Researcher: The target is a two-component sensor histidine kinase from Halalkalibacter akibai.

Target sequence: MSRMLELLGKMLRIGLSKGDSIITIEKELTYLDYYMRIQKIQLEDRFEFKIDSPKELEHYYIPKLTLQPFVENAVIHGFQDGRKGKVTISVQEEANHLIIKVIDNGIGFNTLTPSKNKLHTGGYGIRNVIERLDVYFGKETSVNVMNREEGGIMVLIRIPKVKEQSGIQHTTA

Starting minibinder: HMNPKELFSPEELKRYVDFMIRFLAEHPDGYSDEDIAALSPQEQIAFRALAPFADLTDEELKRFLQ

Predicted structure:
């Protein structure tokens, strides 16, 4: 109880901060670390997680909570058949872009389950993130969701490297 | 009189935490009084119960939750 409320306070301090629509990768990952620790408590440690991000990439900027919907879905998909779930977030660079992956070891798209409209992803979802990235970065972004050959889902997010908040702007005004 | 460990039932806390996480994801650029007013009465109760924790320091959180 007390540990969960402590983590929640720290998470909400980042998530509810006014005036900070764009934050560093470091802060985004710190928020997600708190989120995943809360989820480990609620789910009785039935999953583990790893954040693999080089320190030198953490000073770049991202719209706040861009990764949240994907991480939330990865946590949901990580609980399969009593097997311990695993969620991995990685940040890498490729030329003048950041490559961010959110990976789970769930079942992915299962042809035995009617899944027509169900890559789905929760209500706020992928479409909202894509639209928000387009507003902030323009067409230099992409979001791809795919089944992994070894099981689970990978979300691959590609955004430009931006070193300062002033380097992020609405492309239409 | 009530100790801090009895502020919420486990089920109540889970619902409130789950709601707050959803609310944050739906309002990444911030929220307004209008956004709060649009919530159901139960959701407004959850928001009022948990949002103040964002204003506490680490030391205040530890003290309050002992």
């Amino acid at each position: 109880m007390s540990r969960m409320l402590e983590l929640l306070g720290k998470m909400l301090r980042i998530g509810l901060s006014k005036g900070d629509s764009i934050i560093t990768i470091e802060k985004e990952l710190t928020y997600l670390d708190y989120y995943m620790r809360i989820q480990k408590i609620q789910l009785e440690d039935r999953f583990e997680f790893k954040i693999d991000s080089p320190k030198e990439l953490e000073h770049y900027y991202i719209p706040k909570l861009t990764l949240q919907p994907f991480v939330e879905n990865a946590v949901i998909h990580g609980f399969q058949d009593g097997r311990k779930g695993k969620v991995t977030i990685s940040v890498q660079e490729e030329a003048n872009h950041l490559i961010i992956k959110v990976i789970d070891n769930g079942i992915g798209f299962n042809t035995l389950t009617p899944s027509k409209n169900k890559l789905h992803t929760g209500g706020y979802g992928i479409r909202n993130v894509i639209e928000r990235l387009d507003v902030y970065f323009g067409k230099e972004t992409s979001v791809n969701v795919m089944n992994r050959e070894e099981g689970g889902i990978m979300v691959l997010i590609r955004i430009p490297k931006v070193k300062e908040q002033s380097g992020i702007q609405h492309t239409t005004a | 009189h009530m100790n801090p460990k009895e502020l919420f039932s486990p089920e109540e806390l889970k619902r409130y935490v789950d709601f707050m996480i959803r609310f944050l994801a739906e309002h990444p650029d911030g929220y307004s009084d209008e956004d709060i007013a649009a919530l159901s009465p139960q959701e407004q109760i959850a928001f009022r119960a948990l949002a103040p924790f964002a204003d506490l320091t680490d030391e205040e959180l530890k003290r309050f939750l002992q």

Modeller: All structures and outcomes here are computed predictions, with no experimental check.

Researcher: What happens to binding if we make I21Q and L24H in the starting design?

Modeller: It is predicted to get much weaker. Both positions lie in the binder's first helix, where I21 rests against target M11 and Y35, and L24 against target L12, G15, L16 and Y31. The variant cannot be placed on the target with any confidence. Polar side chains probably suit this largely hydrophobic surface poorly, though the two effects can't be separated. The starting design remains the template, the best so far, on which each variant is built.

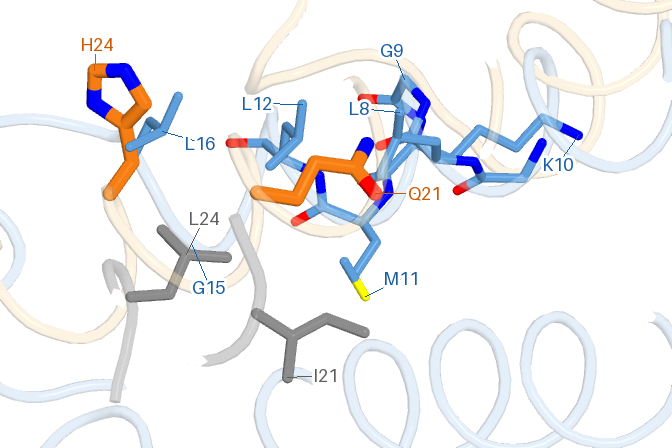
I21Q and L24H laid onto the earlier pose near target M11, L12, G15 and L16, with old side chains gray, new ones orange and target residues blue. These views use one predicted model apiece and draw its polar contacts as dashes; the discussion ignores those that don't recur across predictions.

Researcher: Is A54L an upgrade over the template?

Modeller: No, it's a large predicted downgrade. Binder A54, in the third helix, sits against target L12. Leucine also reaches target L8 and G9, but binder V17 loses target L8 and binder L61 loses target G9. The extra bulk likely crowds a tight spot and displaces its neighbours.

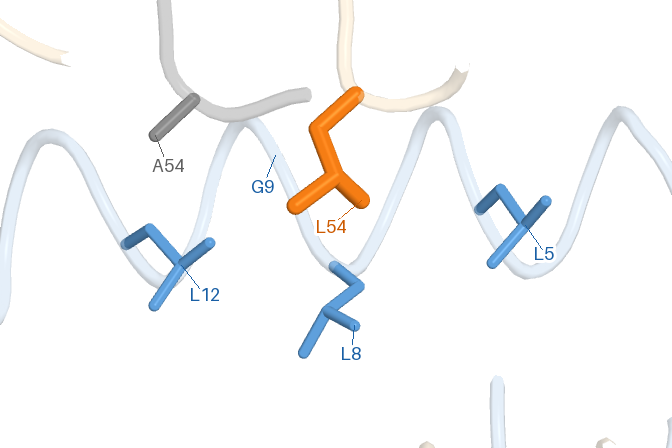
A54L near target L5, L8, G9 and L12, with the old binder laid onto the new pose.

Researcher: Do L24V and A25Q together improve affinity?

Modeller: Yes, predicted affinity improves. Valine at 24 keeps target G15, L16 and Y31, and trades L12 for target L65. Next door, alanine only grazes the target, whereas glutamine settles against target P69. Binder F23 also gains target L16. A smaller hydrophobic residue beside a longer polar one may fit better, but neither can take the credit alone. This variant becomes the template.

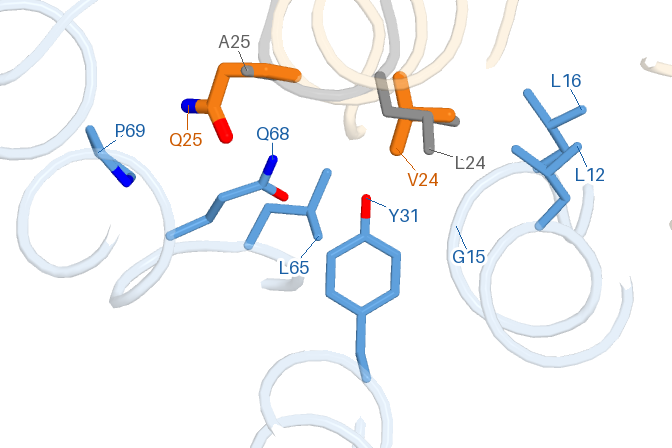
L24V and A25Q with target L12, G15, L16, Y31, L65 and P69.

Researcher: Does K62S leave affinity intact?

Modeller: Yes, it is predicted to hold. In the binder's fourth helix, lysine and serine alike only brush target E6, so the positive charge seems to contribute little. The template keeps K62.

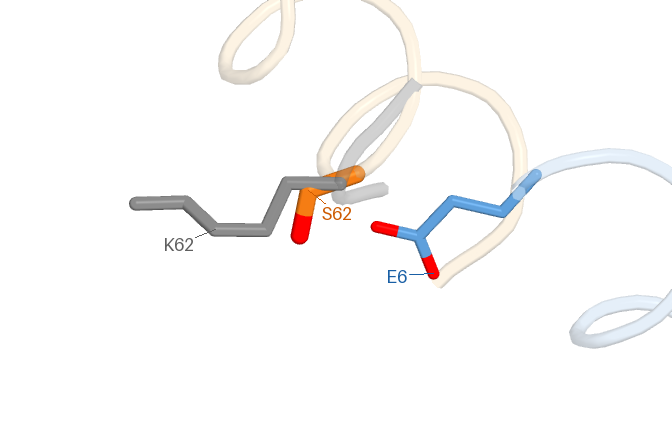
K62S beside target E6.

Researcher: What's the binding outcome of I21L with R22T?

Modeller: A predicted reduction. Leucine meets target M11 and Y35 just as isoleucine does, and neither arginine nor threonine at 22 has a stable contact. Elsewhere, binder V24 loses target L65 and binder P4 loses target L5. The change of side-chain shape at 21 might matter, but the contacts don't establish a cause.

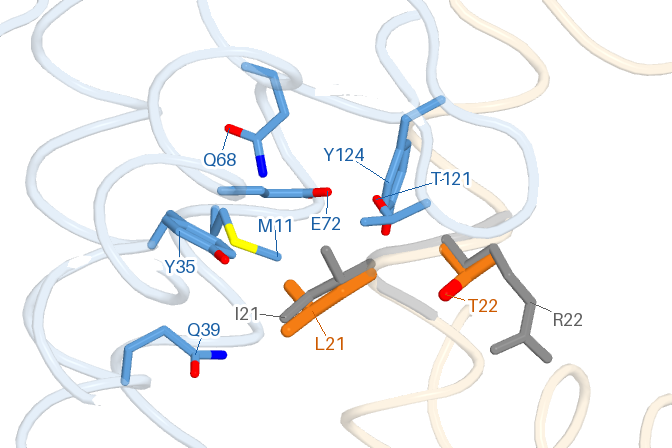
I21L and R22T with target M11, Y35 and Q39.

Researcher: What happens to binding with Q25L and L50M?

Modeller: It's roughly unchanged in the prediction. Leucine at 25 keeps target P69 and adds Q68 and Y124. Methionine at 50, in the binder's third helix, keeps target L8 and adds L5. Small losses elsewhere may offset these gains, and neither mutation is carried forward.

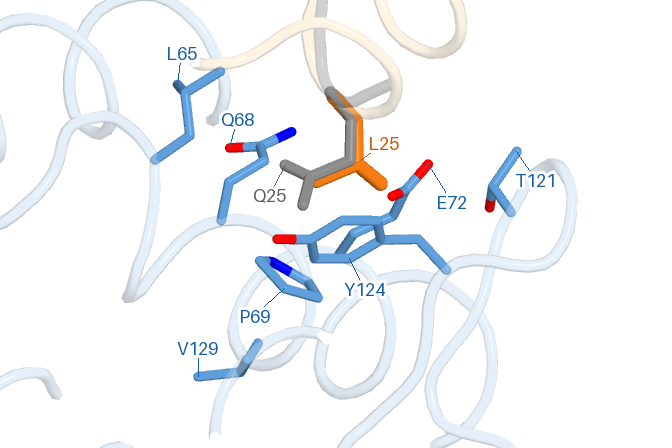
Q25L with target Q68, P69 and Y124.

Researcher: Would V17E be an upgrade for binding?

Modeller: No, it's a severe predicted downgrade. Binder V17, in the first helix, lies against target M4 and L8, and with glutamate no reliable binding pose emerges. Burying a negative charge against those hydrocarbon-rich side chains is probably too costly.

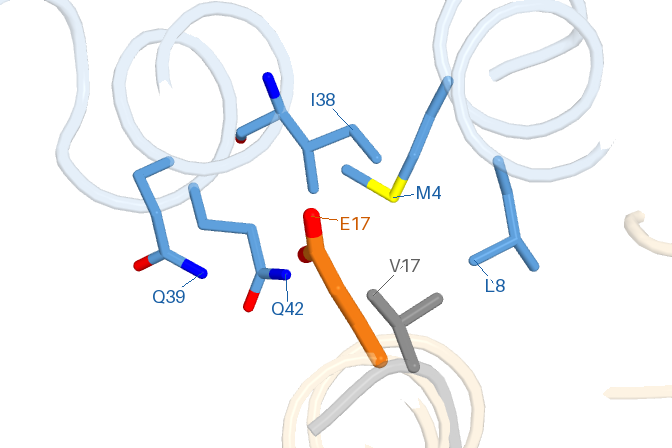
V17E laid onto the earlier pose near target M4, L8, I38 and Q42.

Researcher: Can you tell me whether R22Y improves affinity?

Modeller: No, computed affinity is steady. The binder's arginine makes no lasting contact, and tyrosine only skims target L119 and H120. The ring apparently finds too little surface to matter, so R22 stays.

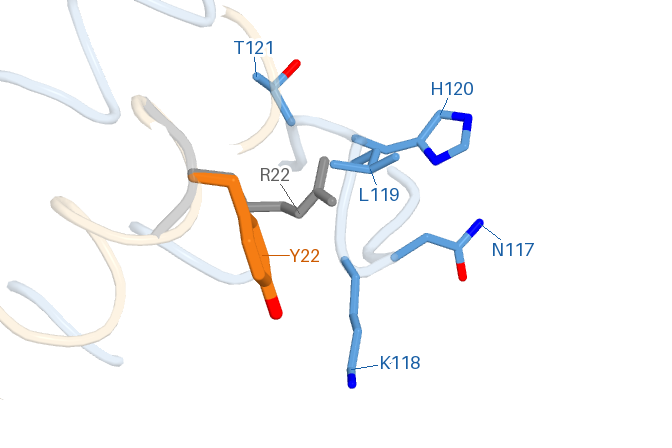
R22Y near target L119 and H120.

Researcher: Is affinity intact with K14D and R22K?

Modeller: Yes, as modelled. Binder K14, in the first helix, hydrogen-bonds to target Q42, while aspartate hardly reaches it. Binder D18 picks up a hydrogen bond to Q42 instead, which may compensate. Lysine at 22 stays as uninvolved as arginine. The template is unchanged.

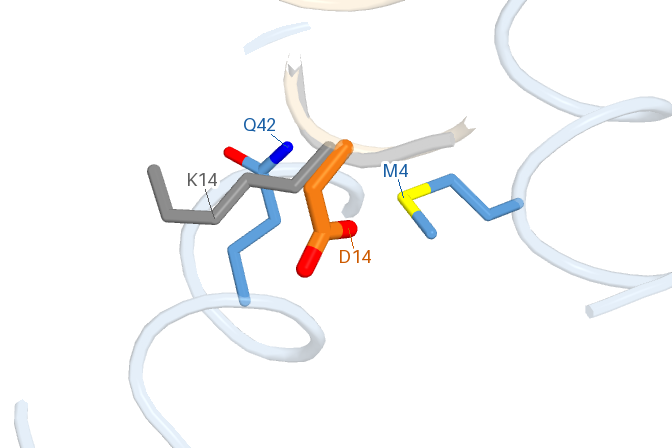
K14D with target M4 and Q42.

Researcher: What's the outcome of Y31W plus F53V?

Modeller: Predicted binding is reduced. Binder Y31, in a loop, lies against target L16 and K18, and tryptophan retains only L16. In the third helix, valine at 53 touches target G9 in place of phenylalanine's contact with L5. Binder F23 and V24 also lose contacts. Either change in size could be loosening the fit.

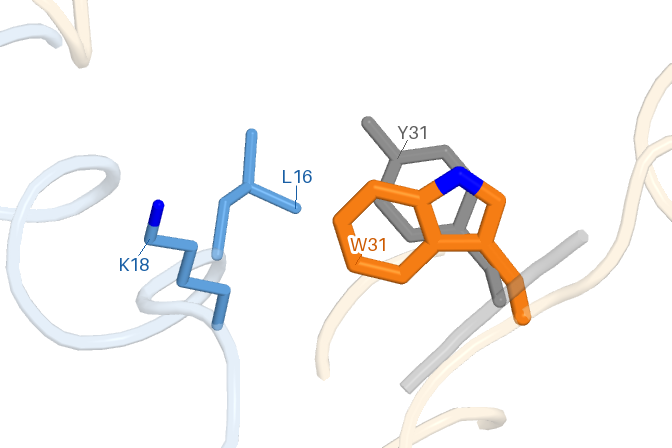
Y31W with target L16 and K18.

Researcher: What happens if we go with E26Y and L50W?

Modeller: Binding is expected to weaken. Tyrosine at 26, in the binder's first helix, meets target Y124 as glutamate does. Tryptophan at 50 adds target L5 to L8, but binder L13 loses target M4 and binder Q25 loses target P69. Methionine makes the same contacts at 50 in a neutral variant, so the rigid, bulky ring is a plausible cause, though E26Y isn't excluded.

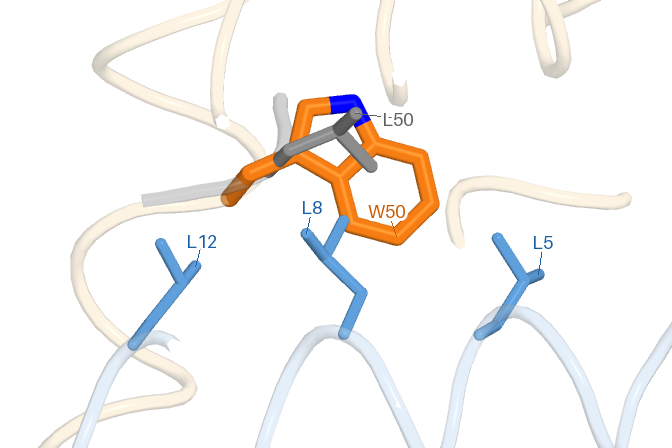
L50W with target L5, L8 and L12.

Researcher: Is K14E with I21L an upgrade?

Modeller: No, a predicted downgrade. Glutamate at 14 gives up the hydrogen bond to target Q42, and leucine at 21 again keeps target M11 and Y35. Both variants carrying I21L fare worse, while an acid at 14 is tolerated in the K14D variant. That suggests a preference for isoleucine's branching, although I21L never appears alone.

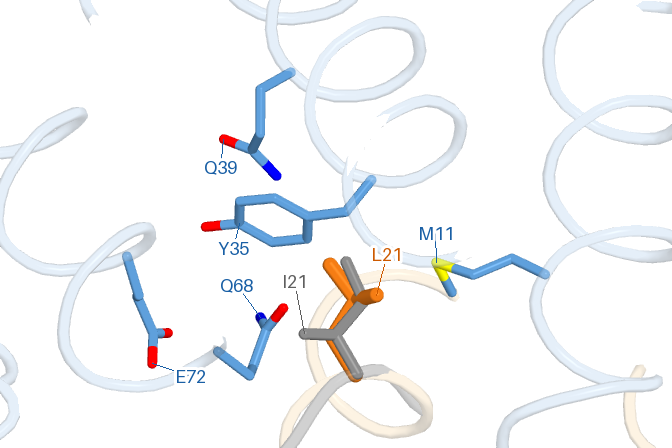
I21L with target M11, Y35 and Q39.

Researcher: Does Q66N improve affinity?

Modeller: No, predicted affinity stays level. The binder's terminal glutamine only grazes target S2, and the shorter asparagine has no regular contact. There seems to be little to lose here, and Q66 stays.

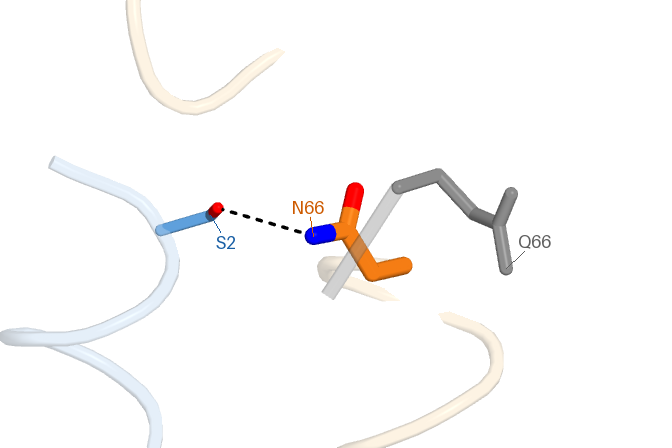
Q66N near target S2.

Researcher: Does F53M leave affinity intact?

Modeller: Predicted affinity actually increases. Phenylalanine leans on target L5, whereas methionine lies against target L8 and G9. Glycine leaves a shallow hollow on a helix, which a long, flexible hydrophobic chain may fill better than a ring or a short valine. Binder K5 also gains target L5 and a hydrogen bond to S2, and binder D18 bonds to target Q42, though a few other contacts lapse. F53M joins the template.

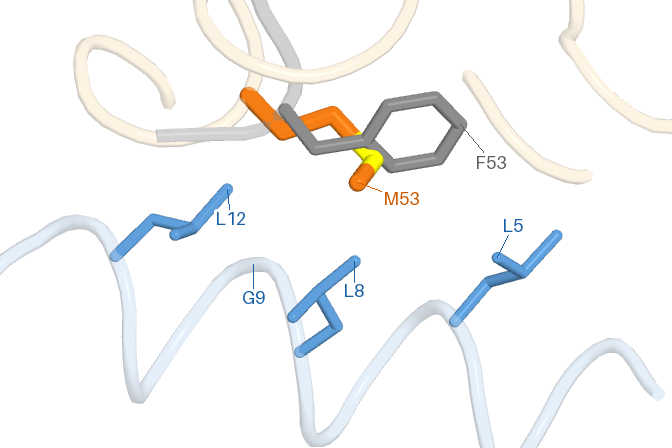
F53M with target L5, L8, G9 and L12.

Researcher: What's the binding outcome of V17R and D29R?

Modeller: A reduction, by prediction. Arginine at 17 keeps target M4 and L8, perhaps through its hydrocarbon stem, and hydrogen-bonds to Q42, but binder M20 and L50 lose target L8. In the binder's loop, D29 forms a salt bridge with target R132 and hydrogen bonds with S21 and Y136. Arginine there merely touches S21 and brings a like charge near R132. Both mutations could contribute.

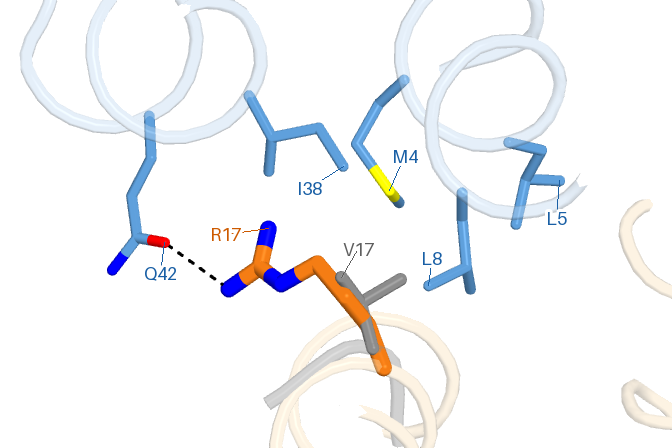
V17R with target M4, L8 and Q42.

Researcher: What happens to binding with Y31F and M53Q?

Modeller: It is predicted to fall sharply. Phenylalanine at 31 preserves the contacts with target L16 and K18. Glutamine at 53 only brushes target L5, L8 and G9, and binder M20 loses target L8. The polar amide in a hydrophobic patch looks the likelier cause, though this pair alone can't settle it.

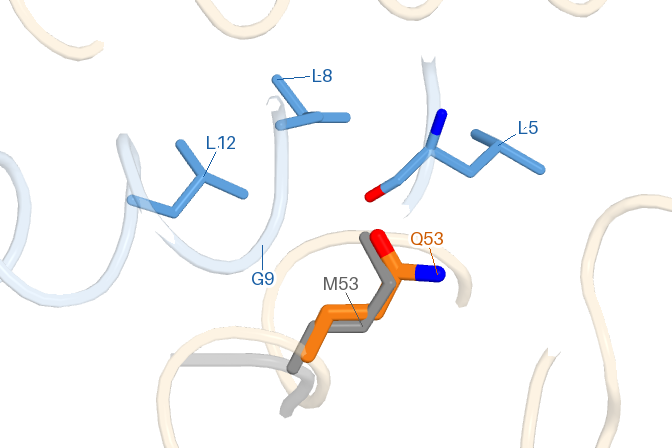
M53Q with target L5, L8, G9 and L12.

Researcher: Is D18A with Y31F an upgrade?

Modeller: No, it's a predicted sideways move. Alanine at 18, in the first helix, drops the hydrogen bond to target Q42, and phenylalanine at 31 keeps target L16 but not K18. Neither that bond nor the tyrosine hydroxyl seems essential, which points further to M53Q as the cause of the previous loss. Neither mutation is kept.

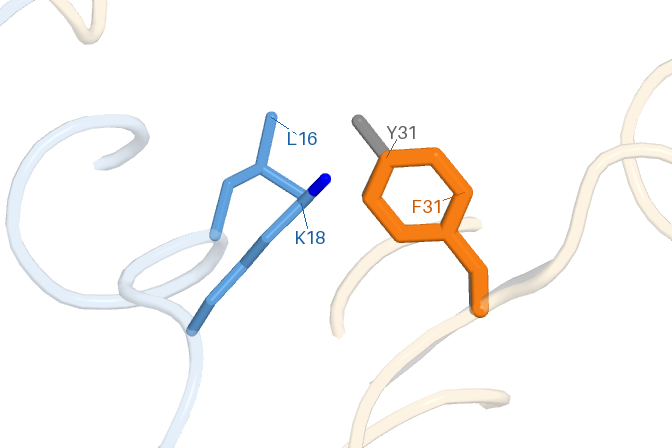
Y31F with target L16 and K18.

Researcher: Which design is best overall?

Modeller: The template carrying L24V, A25Q and F53M. It is predicted to bind far better than the start, with a confidently modelled interface.

Final sequence: HMNPKELFSPEELKRYVDFMIRFVQEHPDGYSDEDIAALSPQEQIAFRALAPMADLTDEELKRFLQ

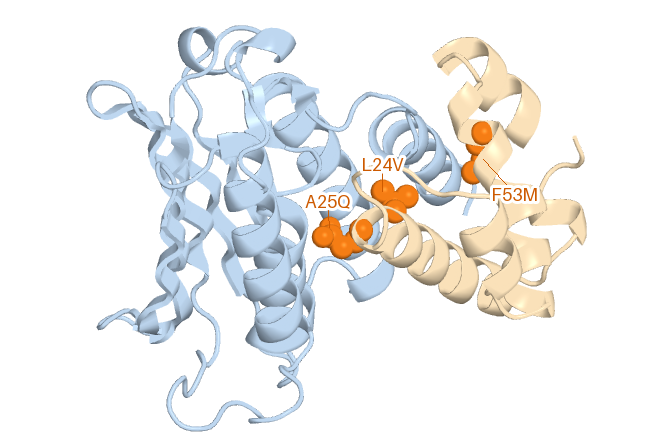
The final complex, with the target pale blue, the binder pale orange and side chains that differ from the start as orange spheres.

Researcher: What does this target want from a binder?

Modeller: The predictions favor well-fitted hydrophobic side chains along the target helix running from M4 to L16. On the binder's first helix, that means valine at 17 against target M4 and L8, methionine at 20 against L8 and L12, and probably isoleucine at 21 against M11, Y35 and I38. Valine at 24 covers target G15, L16 and Y31, and is favored as a pair with glutamine at 25.

On the third helix, they favor leucine or perhaps methionine at 50, flexible methionine at 53 over target L8 and G9, and a small alanine at 54 against target L12. In the loop, tyrosine or phenylalanine at 31 covers target L16.

Charged contacts flank this core: binder D29 pairs with target R132, and binder D58 with target R13. Both look worth keeping, though D29 changes only alongside another mutation and D58 is never varied. Binder positions 14, 18, 22, 62 and 66 appear more forgiving.

The changes to avoid are an acid at 17 and bulk at 54, and probably polar residues at 21, 24 or 53, tryptophan at 50 and a positive charge at 29. Extra contacts alone don't raise predicted affinity, and a side chain that displaces its neighbours can cost more than it adds.